Researcher: The target is a predicted pPIWI-associating nuclease domain-containing protein from bacterial candidate phyla, possibly just one domain of it, and the binder is a 90-residue minibinder.

Target: MSEYQRKLDELLQEVDPGLVEFRLGCWSAFRAKGYDYVGQASSSMRRLVTDVLVHIAPDDKVTNTDYFKNSPKAKTRKGEISWGARIFCATNYDKNKAEHLERLATGLLSAYGNLSAWDHTPLKLHDFVYGFFVAIEGYLLSLLSEVKKEK

Starting binder: MKAERLKRKIRKVVKELVEKHNIEAGELLLEKADEFLEKYLDDDIDPKIFILAFIFFLKRVLTESGAFTLETSKVIEEMYEKIKEIFKEA

This is the structural model for those sequences.
């Protein structure tokens, strides 16, 4: 286990030990290479990010913020609390930090979607999915480090 | 060749921003960026796909070296914008 992963798991453990188990489960599923592991990688890492955000910014804290009450970006089109609203709440209402952290997460998922769908990419598929896992973990480490600083 | 000119311009952008911002692990980032450029950038690659793959790779390198932070992510965004301009001019 790499140094950045050890640091990430320390922060995840502080939030909820189940998040560490979930992260390890994502890697186990990736290494098993099921027939749709590319799609599963995206889905599982989206869920990990969501689960982290729900733990650090639960619904009752988010819905009580002025940002949630006043921002058209606080909810998704399906009426769910947006990642941005949760990040805003978790970063002690620092708008610039929250918007940057949301953009990082959505940018990674967009890049993964574009690259994984492209038949002509020179990247080996396994290395690509591996890199996606690492990038999401780096994002989570950055997010949780910023949240810890605010405390 | 077109690809060799693009590689030189992209290396310059990465080097300049690494130095300007004193990026932790900057020497490693430069080395890995050069390896990626030599391996994957050719005259036939789709510019949009290459740029996204390159930026994604740089973020991976920073993460694995313990240097991916909110601050370095902003520098990577600046690299992305400058590299897009290089391909528009080519």
């Amino acid at each position: 286990m790499s140094e950045y992963q050890r640091k990430l798991d320390e922060l995840l453990q502080e939030v909820d030990p189940g998040l560490v188990e979930f992260r390890l489960g994502c890697w186990s599923a990736f290494r098993a290479k099921g027939y749709d592991y590319v799609g599963q990688a995206s889905s599982s890492m989206r869920r990990l990010v969501t689960d982290v955000l729900v733990h650090i910014a639960p619904d009752d804290k988010v819905t009580n913020t002025d940002y949630f009450k006043n921002s058209p970006k606080a909810k998704t089109r399906k009426g769910e609390i947006s990642w941005g609203a949760r990040i805003f709440c978790a970063t002690n209402y620092d708008k610039n930090k929250a918007e940057h952290l949301e953009r990082l997460a959505t940018g990674l998922l967009s890049a993964y979607g574009n690259l994984s769908a492209w038949d002509h990419t020179p990247l080996k598929l396994h290395d690509f999915v591996y890199g996606f896992f690492v990038a999401i973990e780096g994002y989570l480490l950055s997010l949780l480090s910023e949240v810890k600083k605010e405390k | 060749m077109k690809a060799e000119r693009l590689k030189r311009k992209i290396r310059k952008v990465v080097k300049e921003l690494v130095e300007k911002h004193n990026i932790e692990a900057g020497e490693l980032l430069l080395e890995k960026a050069d390896e990626f450029l030599e391996k994957y950038l050719d005259d036939d690659i789709d510019p949009k796909i290459f740029i996204l793959a390159f930026i994604f790779f740089l973020k991976r390198v920073l993460t694995e070296s313990g240097a991916f932070t909110l601050e370095t992510s902003k520098v990577i965004e600046e690299m992305y914008e400058k590299i897009k301009e290089i391909f528009k001019e080519a």

Where is the site?

Modeller: It lies on target helices, taking in His100 to Trp118, Phe128 to Glu146, and Tyr4. The binder meets it mainly with helices 3 and 4. All structures and outcomes here are computational predictions, not assay results.

Researcher: Each design is compared with the template, the best so far. Binder Thr63, in helix 3, packs against target Tyr4, Val134 and Gly138. Does T63Y weaken the hold?

Modeller: Yes, the predicted hold is far weaker, and no reliable pose emerges. An aromatic ring probably cannot fit where threonine sits so close to the target helix.

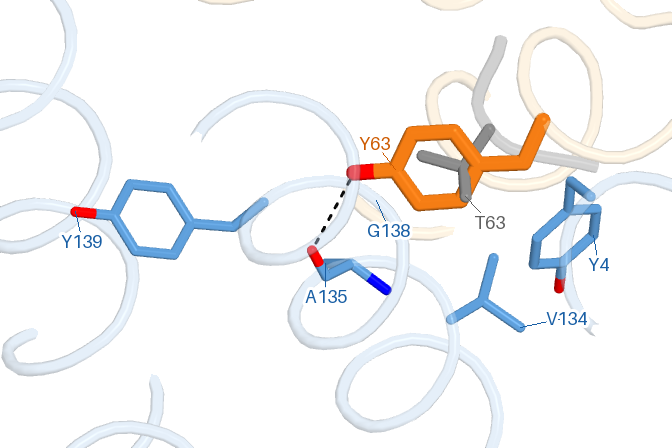
T63Y near target Tyr4, Val134 and Gly138, with the old side chain gray, the new one orange and target residues blue. Dashes in these pictures mark polar contacts in a single prediction; the description keeps to bonds found in a majority of the models.

Researcher: Binder Glu77, in helix 4, forms a salt bridge with target Arg103. What does E77K do to affinity?

Modeller: It lowers predicted affinity sharply, leaving the pose uncertain. Reversing the charge likely turns attraction to Arg103 into repulsion.

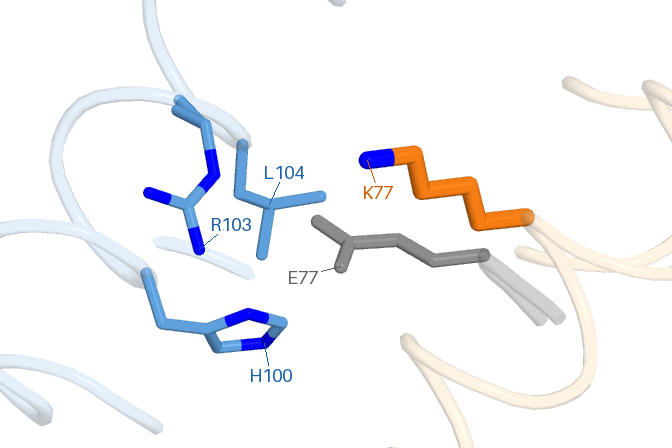
E77K with target His100, Arg103 and Leu104.

Researcher: Binder Arg60, in helix 3, lies against target Tyr130 and Val134. Is R60Q an improvement?

Modeller: Yes, a large predicted improvement, and it becomes the template. Gln60 keeps both contacts and adds target Gly131, while binder Lys39 gains a salt bridge to target Asp127. A shorter, uncharged side chain may settle more easily against this helix.

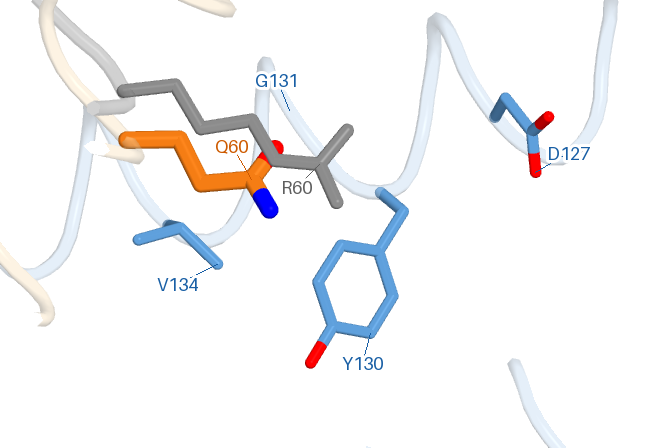
R60Q with target Tyr130, Gly131 and Val134.

Researcher: Binder Phe56, also in helix 3, now touches target Leu108, Ala111, Trp118, Phe132 and Ala135. How does F56L affect affinity?

Modeller: It raises predicted affinity and is carried forward. Leu56 touches just Gly131 and Phe132. The Lys39 salt bridge disappears, but binder Leu52 gains target Asn114. Perhaps a smaller hydrophobic side chain lets the helix seat better.

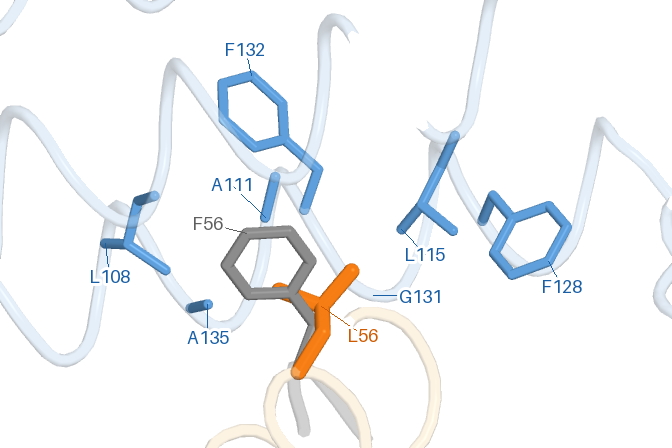
F56L with target Leu108, Gly131, Phe132 and Ala135.

Researcher: Next door, binder Phe57 has no lasting target contact. Does F57K loosen the hold?

Modeller: No, the modelled hold becomes firmer, so the template now carries R60Q+F56L+F57K. Lys57 makes no steady contact either. The backbone of binder Phe68 gains a hydrogen bond to target Ser142, and binder Glu64 loses one to Tyr130. Any benefit seems indirect.

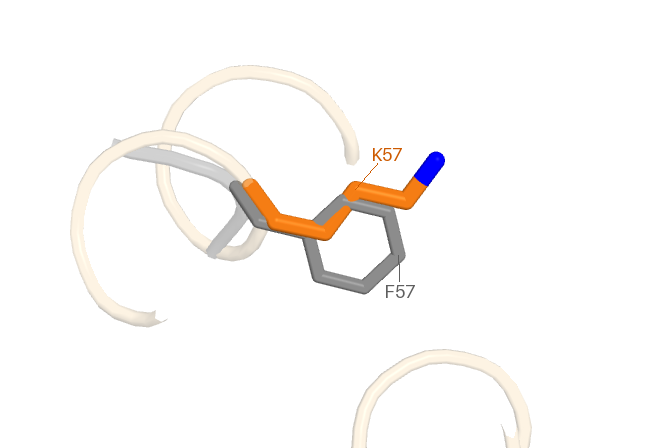
F57K, with no target residue close enough to be drawn.

Researcher: Binder Thr63 still rests against target Tyr4, Val134 and Gly138. What does T63K do to affinity?

Modeller: Predicted affinity falls steeply, with no dependable pose. Lysine is flexible, but probably too long for this spot, and burying its charge would be costly.

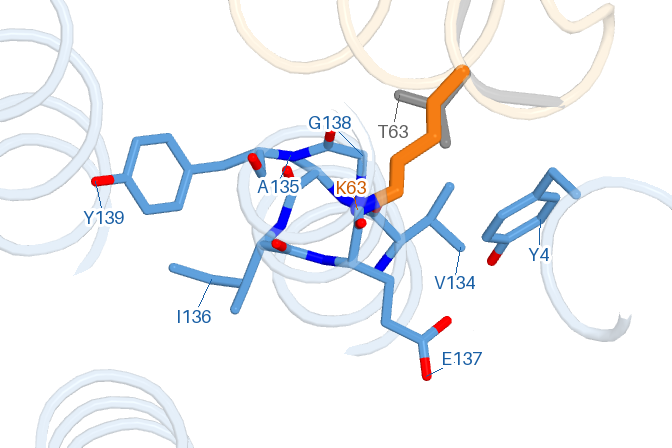
T63K laid onto the earlier design's pose, with target Tyr4, Val134 and Gly138.

Researcher: Binder Gln60 touches target Gly131 and Val134. Does the reversion Q60R improve on the template?

Modeller: No, it is a predicted step backward. Arg60 trades Gly131 for Tyr130, and the binder's backbone bond to target Ser142 is lost. Again, arginine seems to fit less well than glutamine.

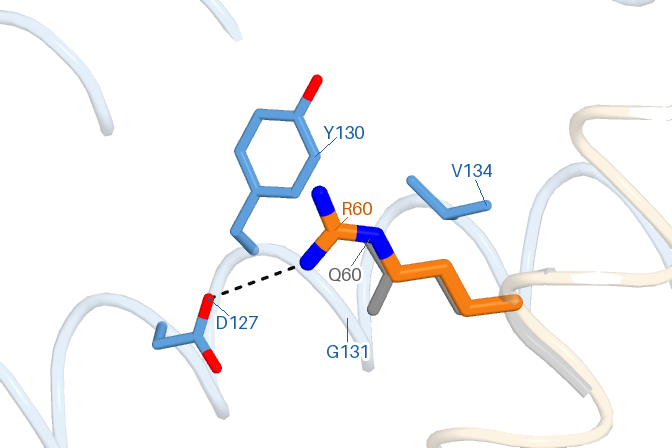
Q60R with target Tyr130, Gly131 and Val134.

Researcher: Binder Leu56 packs against target Gly131 and Phe132. How does L56Q affect affinity?

Modeller: It reduces computed affinity. Gln56 touches Phe132 and Ala135, while binder Leu52 loses target Leu115 and the Ser142 bond goes. A polar amide likely suits this greasy patch poorly, even though binder helix 2 gains polar contacts with target Asp127.

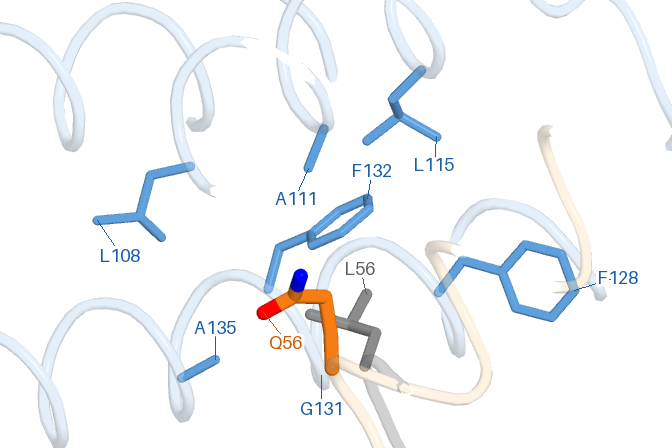
L56Q with target Gly131, Phe132 and Ala135.

Researcher: Binder Lys48, in helix 3, hydrogen-bonds to target Asn114. Does K48E weaken the hold?

Modeller: Yes, the predicted hold is reduced. Glu48 finds no steady partner, binder Asp46 leaves target Trp118, and the Ser142 bond is lost. Glutamate presumably cannot replace lysine's reach or its ability to donate a hydrogen bond.

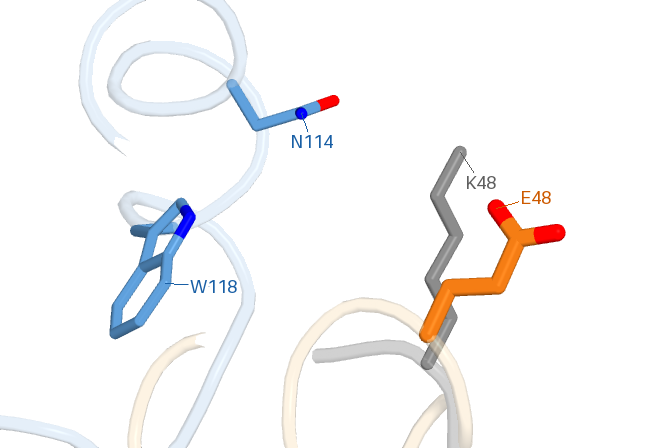
K48E with target Asn114 and Trp118.

Researcher: Back to binder Leu56, against target Gly131 and Phe132. What does L56Y do to affinity?

Modeller: It lowers predicted affinity. Tyr56 touches Leu108, Ala111, Phe132 and Ala135 and hydrogen-bonds to the backbone of Gly107. But binder Leu52 loses target Ala111 and Leu115, and binder Asp46 loses Trp118. As may happen with phenylalanine, the ring seems to make its contacts at its neighbours' expense.

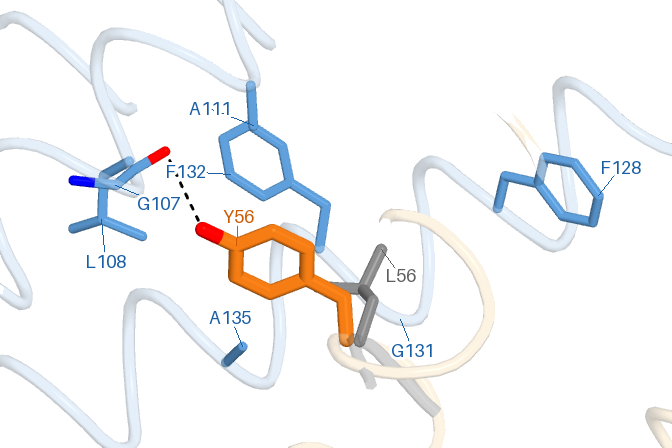
L56Y with target Gly107, Leu108, Ala111, Phe132 and Ala135.

Researcher: Binder Leu70, in helix 4, sits among target Lys97, His100, Leu101 and Glu146. Is L70M an improvement?

Modeller: No, it is predicted to be on par, so leucine stays. Met70 touches the same residues, suggesting that either hydrophobic side chain serves.

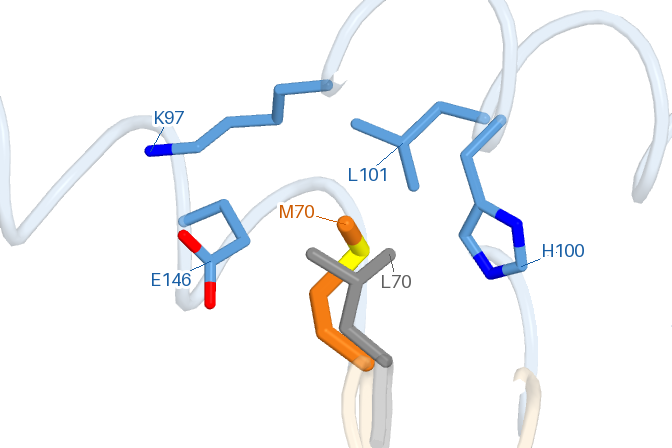
L70M with target Lys97, His100, Leu101 and Glu146.

Researcher: Binder Asp46, in a loop, leans on target Trp118. How does D46N affect affinity?

Modeller: It leaves predicted affinity about the same and is not kept. Asn46 only grazes Trp118, so neither the charge nor that contact appears to matter much.

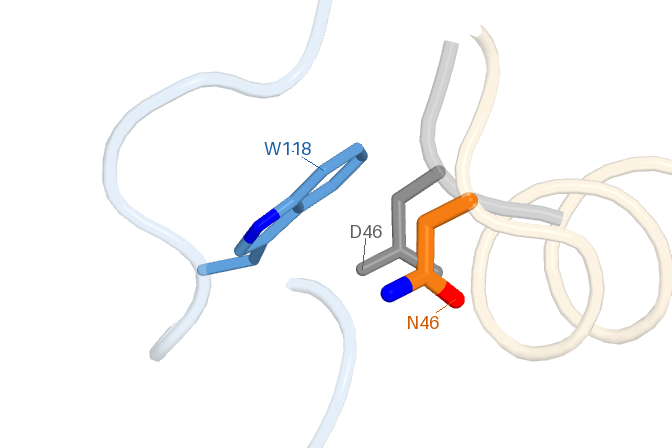
D46N with target Trp118.

Researcher: Binder Phe36, in helix 2, has no stable target contact in the template. Does F36W loosen the hold?

Modeller: No, the modelled hold is essentially unaffected, and the template stands. Trp36 reaches target Leu123, but that contact is probably too peripheral to help.

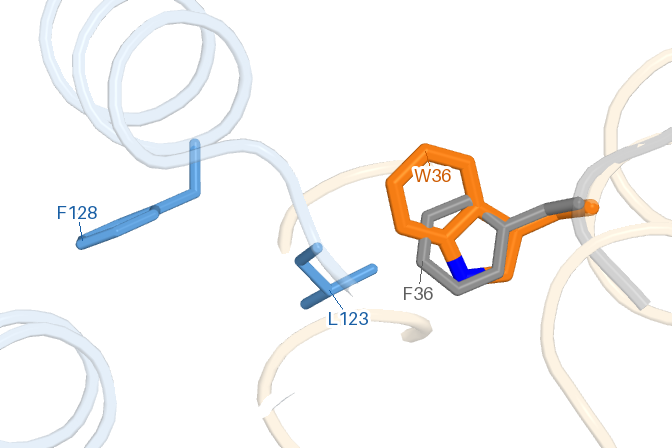
F36W with target Leu123 and Phe128.

Researcher: Binder Phe68, in a loop, touches target Leu104 and Gly138, with its backbone bonded to Ser142. What does F68Y do to affinity?

Modeller: Predicted affinity holds steady, so phenylalanine remains. Tyr68 keeps only Gly138, while binder Gln60 picks up target Tyr130. The Ser142 bond goes without clear cost, which cautions against using it alone to explain earlier outcomes.

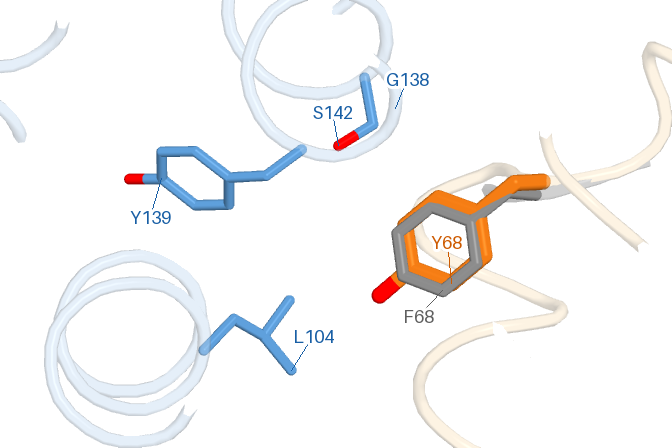
F68Y with target Leu104, Gly138 and Ser142.

Researcher: Is T63L an improvement at binder Thr63, beside target Tyr4, Val134 and Gly138?

Modeller: No, it is a large predicted step backward, with no trustworthy pose. Aromatic, charged and aliphatic replacements all fare badly, and all are larger than threonine. That points to limited room, though the lost hydroxyl could also matter.

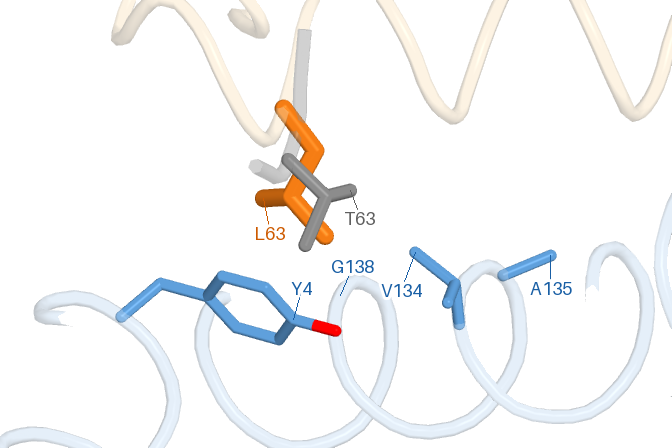
T63L with target Tyr4, Val134 and Gly138.

Researcher: Binder Gln60 lies against target Gly131 and Val134. How does Q60M affect affinity?

Modeller: It reduces expected affinity. Met60 keeps both contacts and adds Tyr130, to which binder Glu64 also regains a hydrogen bond. The contacts don't explain the drop, though glutamine's neutral polar tip may suit this position best.

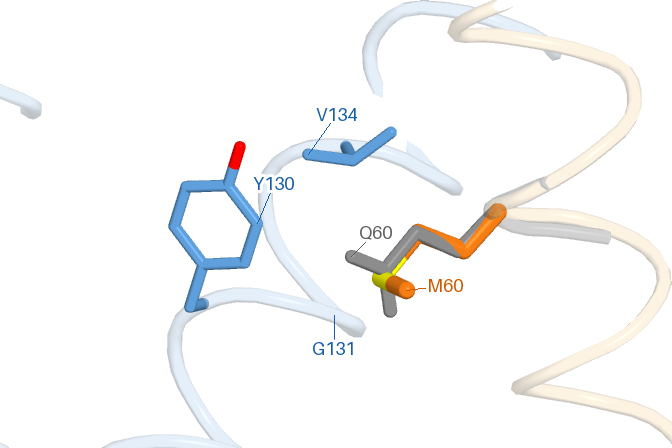
Q60M with target Tyr130, Gly131 and Val134.

Researcher: Binder Asp46 rests on target Trp118. Does D46T weaken the hold?

Modeller: No, the predicted hold is about the same, and the mutation is not kept. Thr46 still touches Trp118, so this loop position seems tolerant of small polar residues.

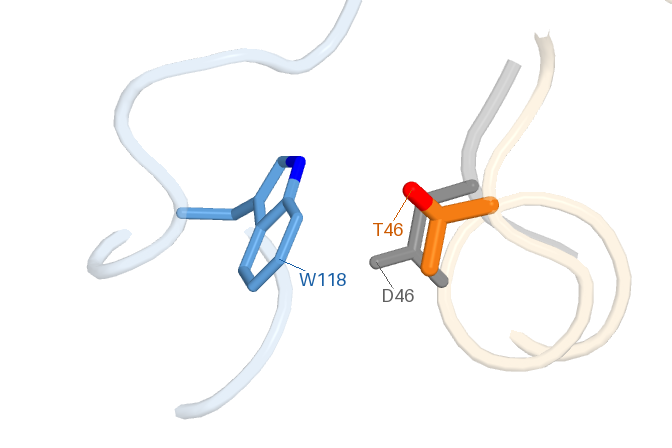
D46T with target Trp118.

Researcher: Which design is best overall?

Modeller: R60Q+F56L+F57K, which has a confidently modelled interface and is predicted to bind far better than the start.

Final binder: MKAERLKRKIRKVVKELVEKHNIEAGELLLEKADEFLEKYLDDDIDPKIFILAFILKLKQVLTESGAFTLETSKVIEEMYEKIKEIFKEA

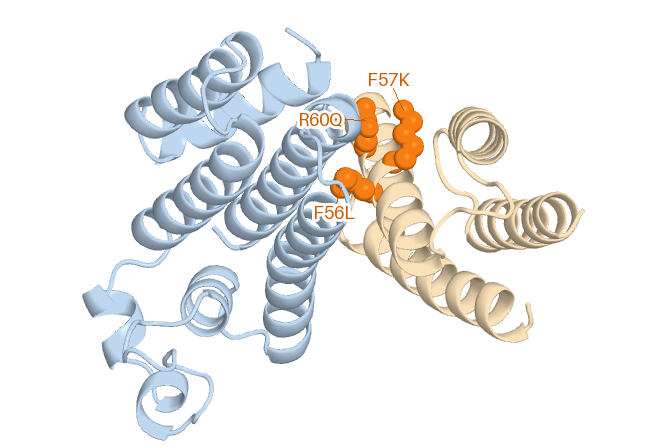
The whole final complex, with the target pale blue, the binder pale orange and side chains that differ from the start as orange spheres.

Researcher: What does this target want from a binder?

Modeller: Along binder helix 3, the predictions favor close-fitting side chains: leucine at 56 against target Gly131 and Phe132, glutamine at 60 against Gly131 and Val134, and small threonine at 63 against Tyr4, Val134 and Gly138. They also favor lysine at 48 for target Asn114, and lysine over phenylalanine at the noncontacting position 57. Binder Ile49, Leu52 and Ala53 cover the hydrophobic patch around target Leu115, though they are untested.

On helix 4, they favor an acidic residue at 77 facing target Arg103, and accept leucine or methionine at 70. Binder positions 36, 46 and 68 tolerate the similar residues tried.

They disfavor larger residues at 63, charge reversal at 48 or 77, aromatic or polar residues at 56, and arginine or methionine at 60. Extra contacts alone do not make for better predicted binding here.